# Tuning an antibody against a plasmid stabilization protein

The target was a bacterial plasmid stabilization protein. The site combined its N-terminus and first strand with a neighboring helix face and a turn from later in the chain. The binder was an antibody Fv.

Target sequence: MVWIVQLARSAKRTLDRAPARDRARLIEALAAMADNPFGGDIGRLKNQPATFRRRVGAFRIFFDVDPDRQVVAVVDIRRRTSATY

Starting design: VH: EVQLQQSGAELVKPGASVKLSCKASGYDFLLSYMHWVKQRPGQGLEWIGLIFPFGGKIYYNEKFKTRATLTVDKSSSTAYMQLSSLTSEDSAVYYCARTPLFKVEENDDVWGTGTTVTVSS VL: QIVLTQSPALMAASPGEKVTITCSVSSSVSGLRLHWYQQKSETSPKPWIYGTSNLESGVPIRFSGSGSGTSYSLTISSLEAEDAATYYCQQGSGSTYTFGGGTKLEIK

Computed backbone of the complex, before any changes:
């Protein structure tokens, strides 16, 4: 089953600015989410703008899903800090 | 500006193979799917398959899976489609078309101008 | 495999008439994945309507799209001579395209 991956502008900016190795890993993860949004290192979030987080090395992909339309909405991509889940 | 430059017309004999090229510019080649589409004279559009250049993942229309081969050259941002065991039914215009891996506010689908293949005995 | 069936395959209409072209899909799809292309003779297809109802840049407002599930349509509210073309519906499940057979629209 293939999903439509939608990136918020801020997530696209973070992806474009990531170091080359991290950007490659993020692209691989995003492409894998088009096949199965829940196939990676996924955590459910509480009281956050996004429902899910996928860990990708030093980065986190924050997203929601719309199963009826088969859409993955990537709300944000953040580099890990002590405050980032 | 996004552009897809397709190779020139091909005149080939039945039973031969042809390899068509599609050179991309004006976007990140690794962030897009590349599709190939066939159109016989006076007929509709027929999807052949797609390739994701970053990982090399390929999906084929089952009708073409045994004769079509999709490849990419990342360093030249060029996609290729090879079609083998040609018959007169393969005489058509072949388009490449780009769709972005991710949707950001705009639809960025782009089509090439097509390559005409003529299979003549 | 999802099959798209367009109706009619060929039609002719006069300038000013309302034209509706239909696209039936063999199983329910998301309207976000249903698109329309316009193709004039000897040119590549042009993206025309995306996600069922969103007009591509430069598409005249006399064009509209609607539908859901298994039934979709493209409508021209008042036909103009320049609208003569073949229209294709297309569904994409992300990694795959499936095209309808096309509707050739001619001007009387």
């Amino acid at each position: 089953m293939v999903w439509i991956v939608q990136l918020a502008r801020s997530a696209k900016r973070t992806l474009d600015r990531a170091p080359a190795r991290d950007r490659a890993r993020l692209i691989e993860a995003l492409a894998a989410m088009a096949d199965n949004p829940f196939g990676g290192d996924i955590g459910r979030l509480k009281n956050q703008p996004a429902t899910f987080r996928r860990r990708v090395g030093a980065f986190r992909i924050f997203f929601d899903v719309d199963p009826d339309r088969q859409v993955v909405a990537v709300v944000d991509i953040r580099r890990r800090t002590s405050a980032t889940y | 500006e996004v552009q897809l430059q397709q190779s020139g017309a091909e005149l080939v004999k039945p039973g031969a193979s042809v390899k068509l090229s599609c050179k991309a510019s004006g976007y990140d080649f690794l962030l897009s799917y590349m599709h190939w589409v066939k159109q016989r004279p006076g007929q509709g559009l027929e999807w052949i398959g797609l390739i994701f250049p970053f990982g090399g993942k390929i999906y084929y229309n089952e009708k073409f899976k045994t004769r079509a081969t999709l490849t990419v050259d990342k360093s030249s941002s060029t996609a290729y489609m090879q079609l083998s065991s040609l018959t007169s039914e393969d005489s058509a215009v072949y388009y490449c078309a780009r769709t972005p891996l991710f949707k950001v506010e705009e639809n960025d689908d782009v089509w090439g101008t097509g390559t005409t293949v003529t299979v003549s005995s | 495999q999802i099959v798209l069936t367009q109706s009619p395959a060929l039609m002719a209409a006069s300038p000013g008439e309302k034209v509706t072209i239909t696209c039936s899909v063999s199983s329910s799809v998301s309207g976000l994945r249903l698109h329309w292309y316009q193709q004039k003779s000897e040119t590549s297809p042009k993206p025309w309507i995306y996600g069922t109802s969103n007009l591509e840049s430069g598409v005249p407002i006399r064009f509209s799209g609607s539908g859901s599930g298994t039934s979709y349509s493209l409508t021209i509210s008042s036909l103009e001579a320049e609208d003569a073309a073949t229209y294709y519906c297309q569904q994409g499940s992300g990694s795959t395209y499936t095209f309808g057979g096309g509707t050739k629209l001619e001007i009387k």

Heavy- and light-chain residues carry the prefixes H: and L:, and target residues have none. Numbering is sequential along each chain. All structures and outcomes were computed, with a prediction's score standing in for any experiment.

In the starting model, CDR-H1 and CDR-H2 lay against the helix from Arg23 to Asp35, CDR-H3 made backbone hydrogen bonds to Val5 and Leu7, and CDR-L1 reached Val2, Ile4, Arg69 and Gln70. Each variant was built on, and compared with, the best design so far, called the reference.

## 1. Across the heavy loops and CDR-L1

H:Tyr33→Asn/H:Phe54→Tyr/H:Leu101→Ile/L:Arg33→Gly lowered predicted affinity. In the reference, H:Tyr33 grazed Ala34, H:Phe54 and H:Leu101 rested on the helix, and L:Arg33 hydrogen-bonded to the backbone of Val2 and Gln70. Losing that arginine may have mattered, but the variant had no reliable pose and no mutation could be singled out. The starting design remained the reference.

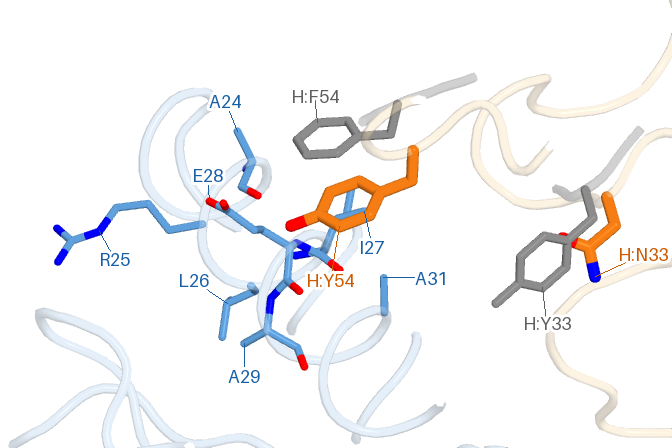
H:Phe54→Tyr and H:Tyr33→Asn laid onto the earlier pose near Ala24, Ile27, Glu28 and Ala31, with old side chains gray, new ones orange and target residues blue. The close-ups each come from a single predicted structure, whose polar contacts are dashed; a bond that most other predictions lack is treated as absent in the text.

## 2. The heavy-chain loops

H:Leu30→Ile/H:Phe52→His/H:Phe54→Tyr/H:Glu106→Pro raised predicted affinity greatly. H:His52 kept the phenylalanine's contact with Ala31 and added a hydrogen bond to Asp35, a partner H:Tyr59 gave up. An imidazole plausibly suited this spot, where a small nonpolar residue adjoined an acid.

The ring at H:54 moved from Ala24, Ile27 and Glu28 to Glu28, Ala31 and Ala32. H:Ile30 only brushed the helix, and H:106 made no lasting contact before or after. Elsewhere, H:Leu50 met Val2 and H:Leu101 formed a backbone hydrogen bond with Val5. The credit could not be divided, and all four mutations entered the reference.

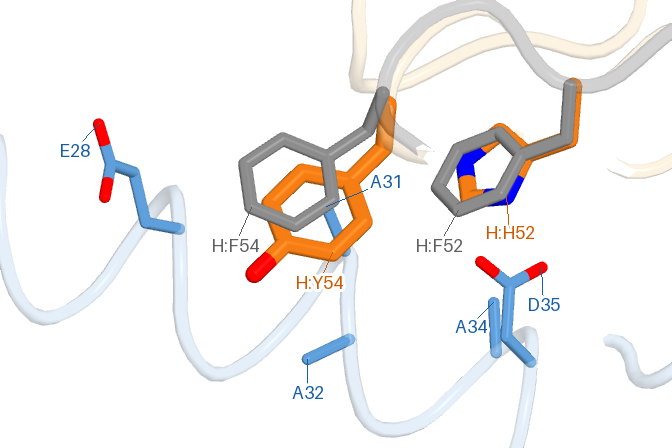
H:Phe54→Tyr and H:Phe52→His near Glu28, Ala31, Ala32 and Asp35, with the old binder laid onto the new pose.

## 3. CDR-L1 position 30

L:Ser30→Gly was far inferior by the score. The serine had rested against Arg69, whereas glycine made no stable contact. L:Gly94 and L:Ser95 also lost their hydrogen bonds to the backbone of Val2 and Met1. Glycine's flexibility may have loosened the light chain's hold on the N-terminus. The serine stayed.

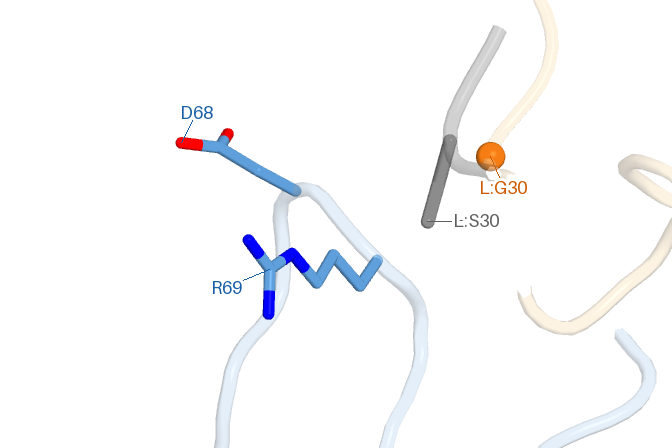
L:Ser30→Gly beside Asp68 and Arg69.

## 4. CDR-L3 positions 93 and 95

With L:Ser93→Thr/L:Ser95→Tyr, predicted affinity was much lower. L:93 lost a faint contact with Gln70. L:Tyr95 traded the serine's hydrogen bond to the Met1 backbone for packing on Met1 and Val2 and a hydrogen bond to Asp35.

Salt bridges to Arg23 and Asp35 appeared, but H:Tyr33 lost its bond to the Trp3 backbone, H:Leu50 left Val2, and H:His52 lost its bond to Asp35. The bulky ring may have displaced better interactions than it supplied. Neither mutation was kept.

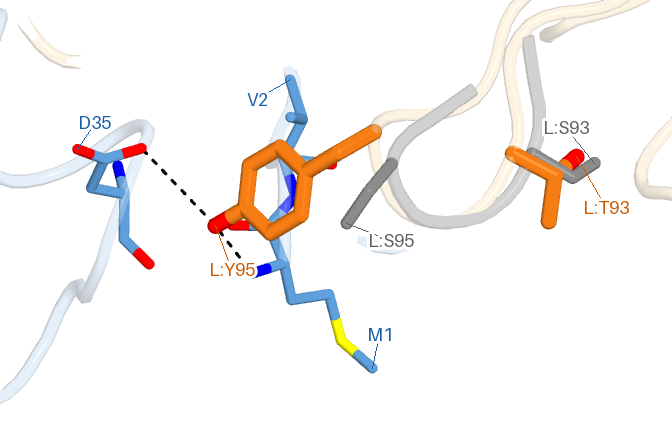
L:Ser95→Tyr and L:Ser93→Thr with Met1, Val2 and Asp35, the old binder laid onto the new pose.

## 5. An amide at CDR-L3 position 94

L:Gly94→Gln gave lower predicted affinity. The glycine's backbone had hydrogen-bonded to both Gln70 and the Val2 backbone. Glutamine held neither, and CDR-L1 lost packing on Arg69 and Gln70. The loop probably needed glycine's small size or conformational freedom to approach so closely, and the reference kept it.

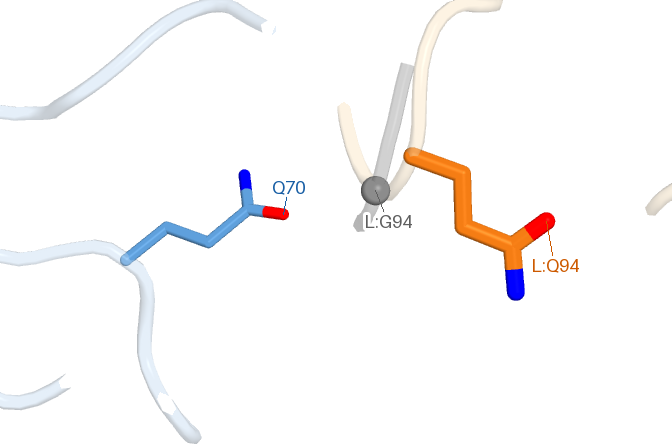
L:Gly94→Gln near Gln70.

## 6. An acid at CDR-L3 position 94

L:Gly94→Asp was inferior by the score. Aspartate likewise lost the glycine's hydrogen bonds, although neighboring L:Ser95 picked up one to the Val2 backbone. Since a neutral and a charged replacement fared alike, the trouble was probably having a side chain at all. The reference was unchanged.

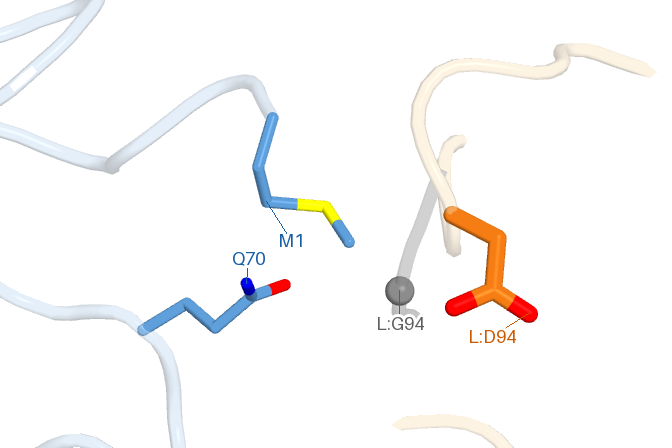
L:Gly94→Asp near Met1 and Gln70.

## 7. Two leucines facing the helix

Predicted affinity fell with H:Leu31→Arg/H:Leu101→Asn. H:Arg31 still touched Ile27, and H:Asn101 kept both its Ala34 contact and its backbone bond to Val5, but each lost the leucine's packing on Ala31. Polar side chains were probably a poorer match for this nonpolar patch. Both leucines were retained.

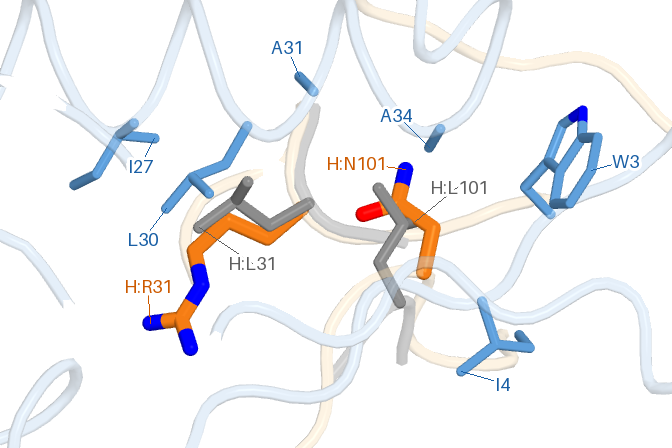
H:Leu101→Asn and H:Leu31→Arg near Trp3, Ile27, Ala31 and Ala34.

## 8. CDR-H2 position 55

For H:Gly55→Val, predicted affinity was lower. Valine pressed against Asp35, which glycine had only skimmed. H:His52 switched its hydrogen bond from Asp35 to the Ala31 backbone, and H:Lys57 exchanged its packing and backbone bond at Asp35 for a salt bridge. The branched side chain seemed to crowd a polar arrangement, and it was not adopted.

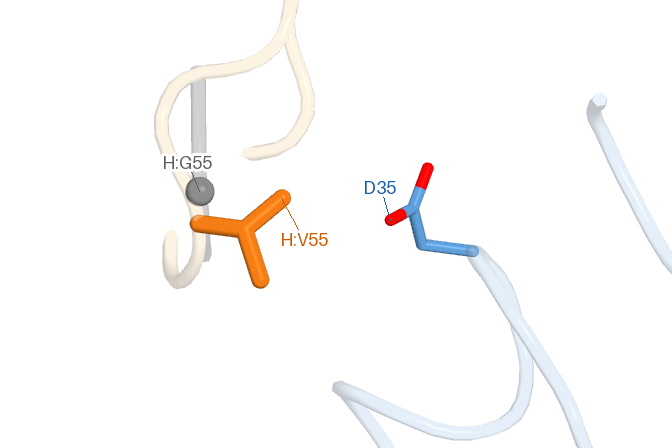
H:Gly55→Val beside Asp35.

## 9. CDR-H2 position 50

H:Leu50→Val proved inferior by the score. Leucine had packed on Val2, but the shorter valine met Met1 in a shifted pose. H:Tyr33 lost its Val2 contact and its bond to the Trp3 backbone, while H:His52 lost its bond to Asp35. Leucine's reach apparently helped seat the N-terminus, and it stayed.

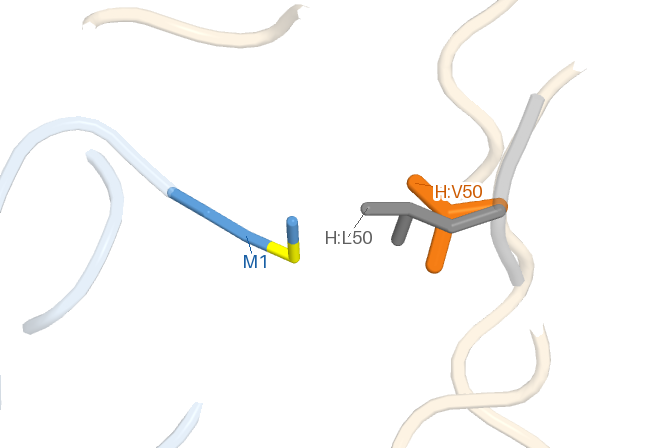
H:Leu50→Val near Met1, with the old binder laid onto the new pose.

## 10. Position 33 in both chains

H:Tyr33→Arg/L:Arg33→Phe sharply lowered predicted affinity. The tyrosine had packed on Val2 and Trp3 and bonded to the Trp3 backbone. The arginine had bonded to the backbone of Val2, Arg69 and Gln70, which a phenylalanine side chain cannot do. As in variant 1, which also replaced both residues, no dependable pose emerged, so their separate roles stayed uncertain. The reference stood.

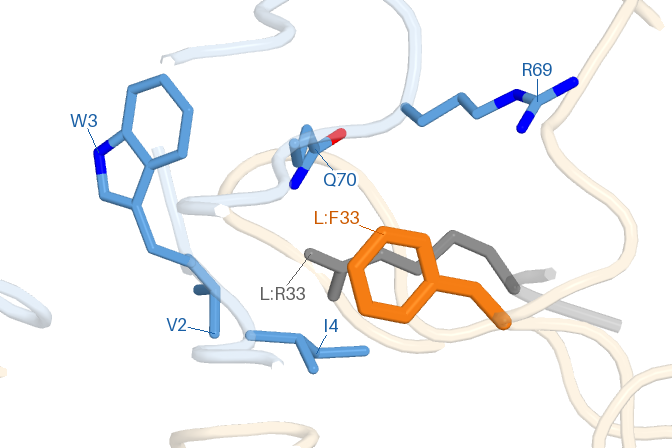
L:Arg33→Phe laid onto the earlier pose near Val2, Ile4, Arg69 and Gln70.

## 11. CDR-H3 position 102

H:Phe102→Val gave higher predicted affinity. Valine kept the packing on Val5 and Leu7, though in this model it no longer reached Leu30. Next door, H:Lys103 regained a backbone hydrogen bond with Leu7. A compact, strand-favoring residue may have let the loop pair more closely with the target's strand, outweighing contacts lost at Asp35 and Arg69. This variant became the reference.

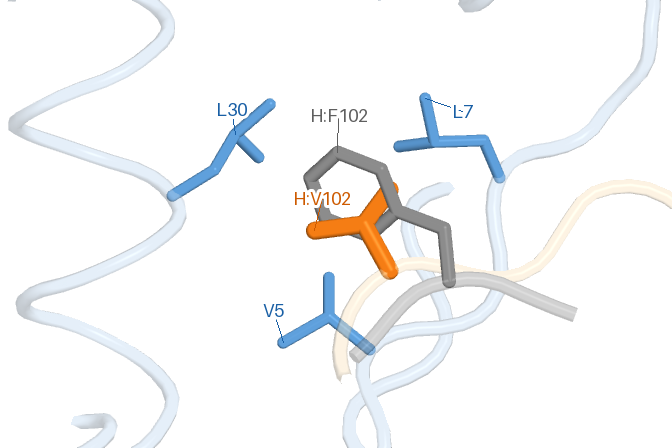
H:Phe102→Val with Val5, Leu7 and Leu30.

## 12. CDR-H3 and the light-chain loops

By the score, H:Leu101→Ile/L:Arg33→Thr/L:Ser93→His/L:Gly94→Tyr was far inferior. H:Ile101 reproduced the leucine's contacts, and L:His93 found Ile4. However, L:Thr33 made none of the arginine's hydrogen bonds, and L:Tyr94 lost those of the glycine, merely grazing Val2. L:Ser95 and L:Tyr97 also let go of the N-terminus. The light-chain losses were the likelier cause, and nothing was carried forward.

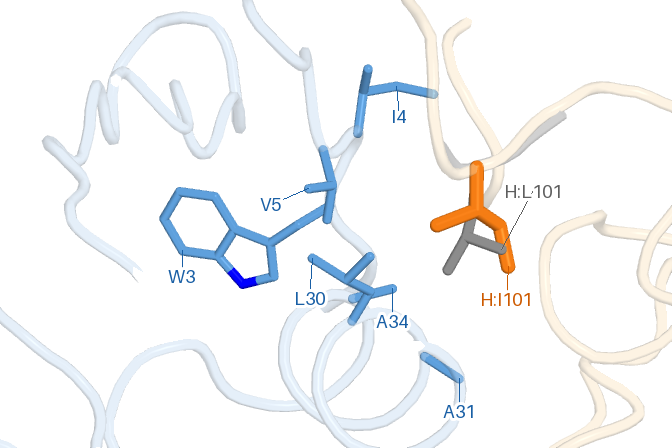
H:Leu101→Ile near Trp3, Val5, Leu30 and Ala34.

## 13. CDR-H3 position 101 and CDR-L3 position 93

H:Leu101→Val/L:Ser93→Lys was superior by the score. H:Val101 kept the backbone bond with Val5 but lost the packing on Ala34, and L:Lys93 touched Gln70 as lightly as serine had. The contacts did not explain the gain, and neither mutation was tested alone. Both joined the reference.

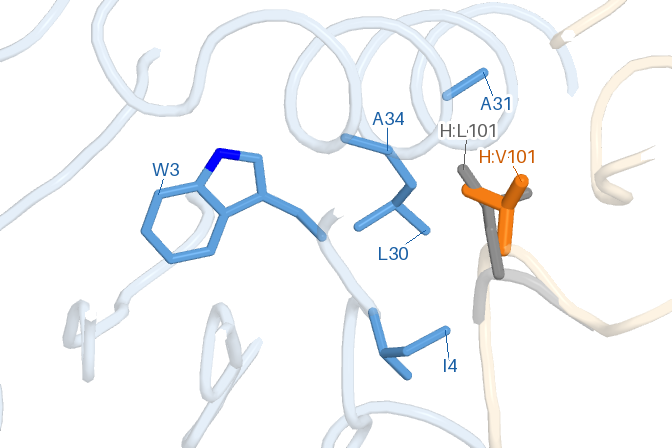
H:Leu101→Val near Trp3, Ile4, Ala31 and Ala34.

## 14. CDR-H2 position 59

After H:Tyr59→Val, predicted affinity was much lower. Tyrosine had covered Met1 and Val2 and hydrogen-bonded to the Met1 backbone, whereas valine scarcely reached Val2. L:Arg33, L:Gly94 and L:Tyr97 lost their hold on Val2 too, suggesting that the ring braced the N-terminus against the light chain. New heavy-chain contacts with Met1 and Ala34 did not compensate, and the tyrosine stayed.

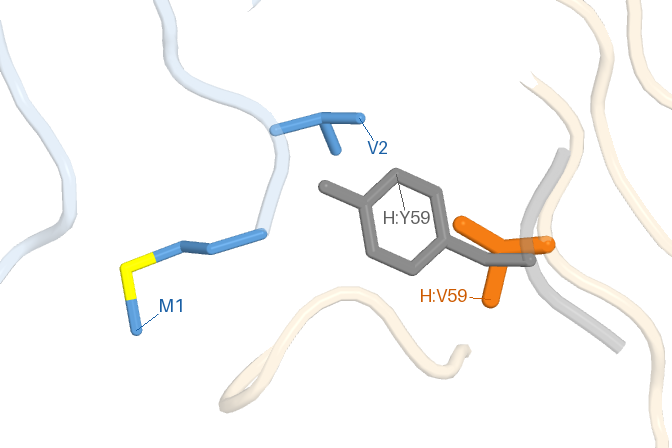
H:Tyr59→Val beside Met1 and Val2.

## 15. CDR-H3 position 103 and CDR-L3 position 94

H:Lys103→Gly/L:Gly94→Asp lowered predicted affinity. H:Gly103 preserved the backbone bonds with Val5 and Leu7 but lost the lysine's packing on Ile4. L:Asp94 again lacked the glycine's bonds, and the heavy chain lost packing along Met1 to Trp3. The aspartate had been unfavorable alone, so the cost of removing the lysine remained unclear. Neither was kept.

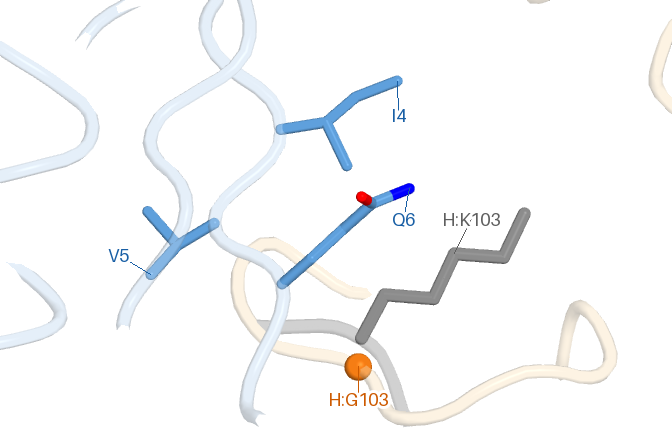
H:Lys103→Gly along Ile4, Val5 and Gln6.

## What the predictions favored

The best design was variant 13, which had a confidently modelled interface and much higher predicted affinity than the start. It carried H:Leu30→Ile/H:Phe52→His/H:Phe54→Tyr/H:Leu101→Val/H:Phe102→Val/H:Glu106→Pro/L:Ser93→Lys.

Final design: VH: EVQLQQSGAELVKPGASVKLSCKASGYDFILSYMHWVKQRPGQGLEWIGLIHPYGGKIYYNEKFKTRATLTVDKSSSTAYMQLSSLTSEDSAVYYCARTPVVKVEPNDDVWGTGTTVTVSS VL: QIVLTQSPALMAASPGEKVTITCSVSSSVSGLRLHWYQQKSETSPKPWIYGTSNLESGVPIRFSGSGSGTSYSLTISSLEAEDAATYYCQQGKGSTYTFGGGTKLEIK

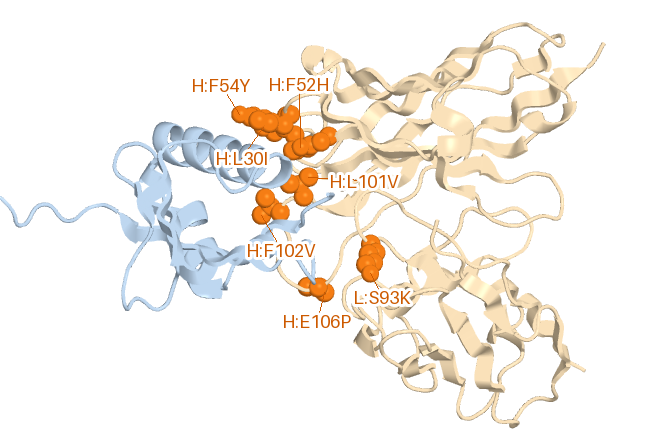
The final complex, with the target pale blue, the binder pale orange and side chains that differ from the start as orange spheres.

Above all, the predictions favored enclosing the target's N-terminus. That meant tyrosines at H:33 and H:59 to pack and hydrogen-bond, leucine at H:50 to reach Val2, and arginine at L:33 to bond to its backbone. Small residues completed the fit: L:Gly94 at Val2 and Gln70, L:Ser95 at Met1, and L:Ser30 at Arg69.

Along the strand, they favored backbone pairing from CDR-H3, with a compact valine at H:102 against Val5 and Leu7. On the helix, they favored nonpolar or aromatic side chains around Ala31, at H:30, H:31 and H:54, and histidine at H:52 to bond to Asp35, though these were never tested singly.

The changes to avoid were side chains at L:94, bulk at H:55 and probably L:95, and shortening H:50, H:59 or L:30. New salt bridges to Arg23 or Asp35 never made up for the predicted loss of the close fit around them.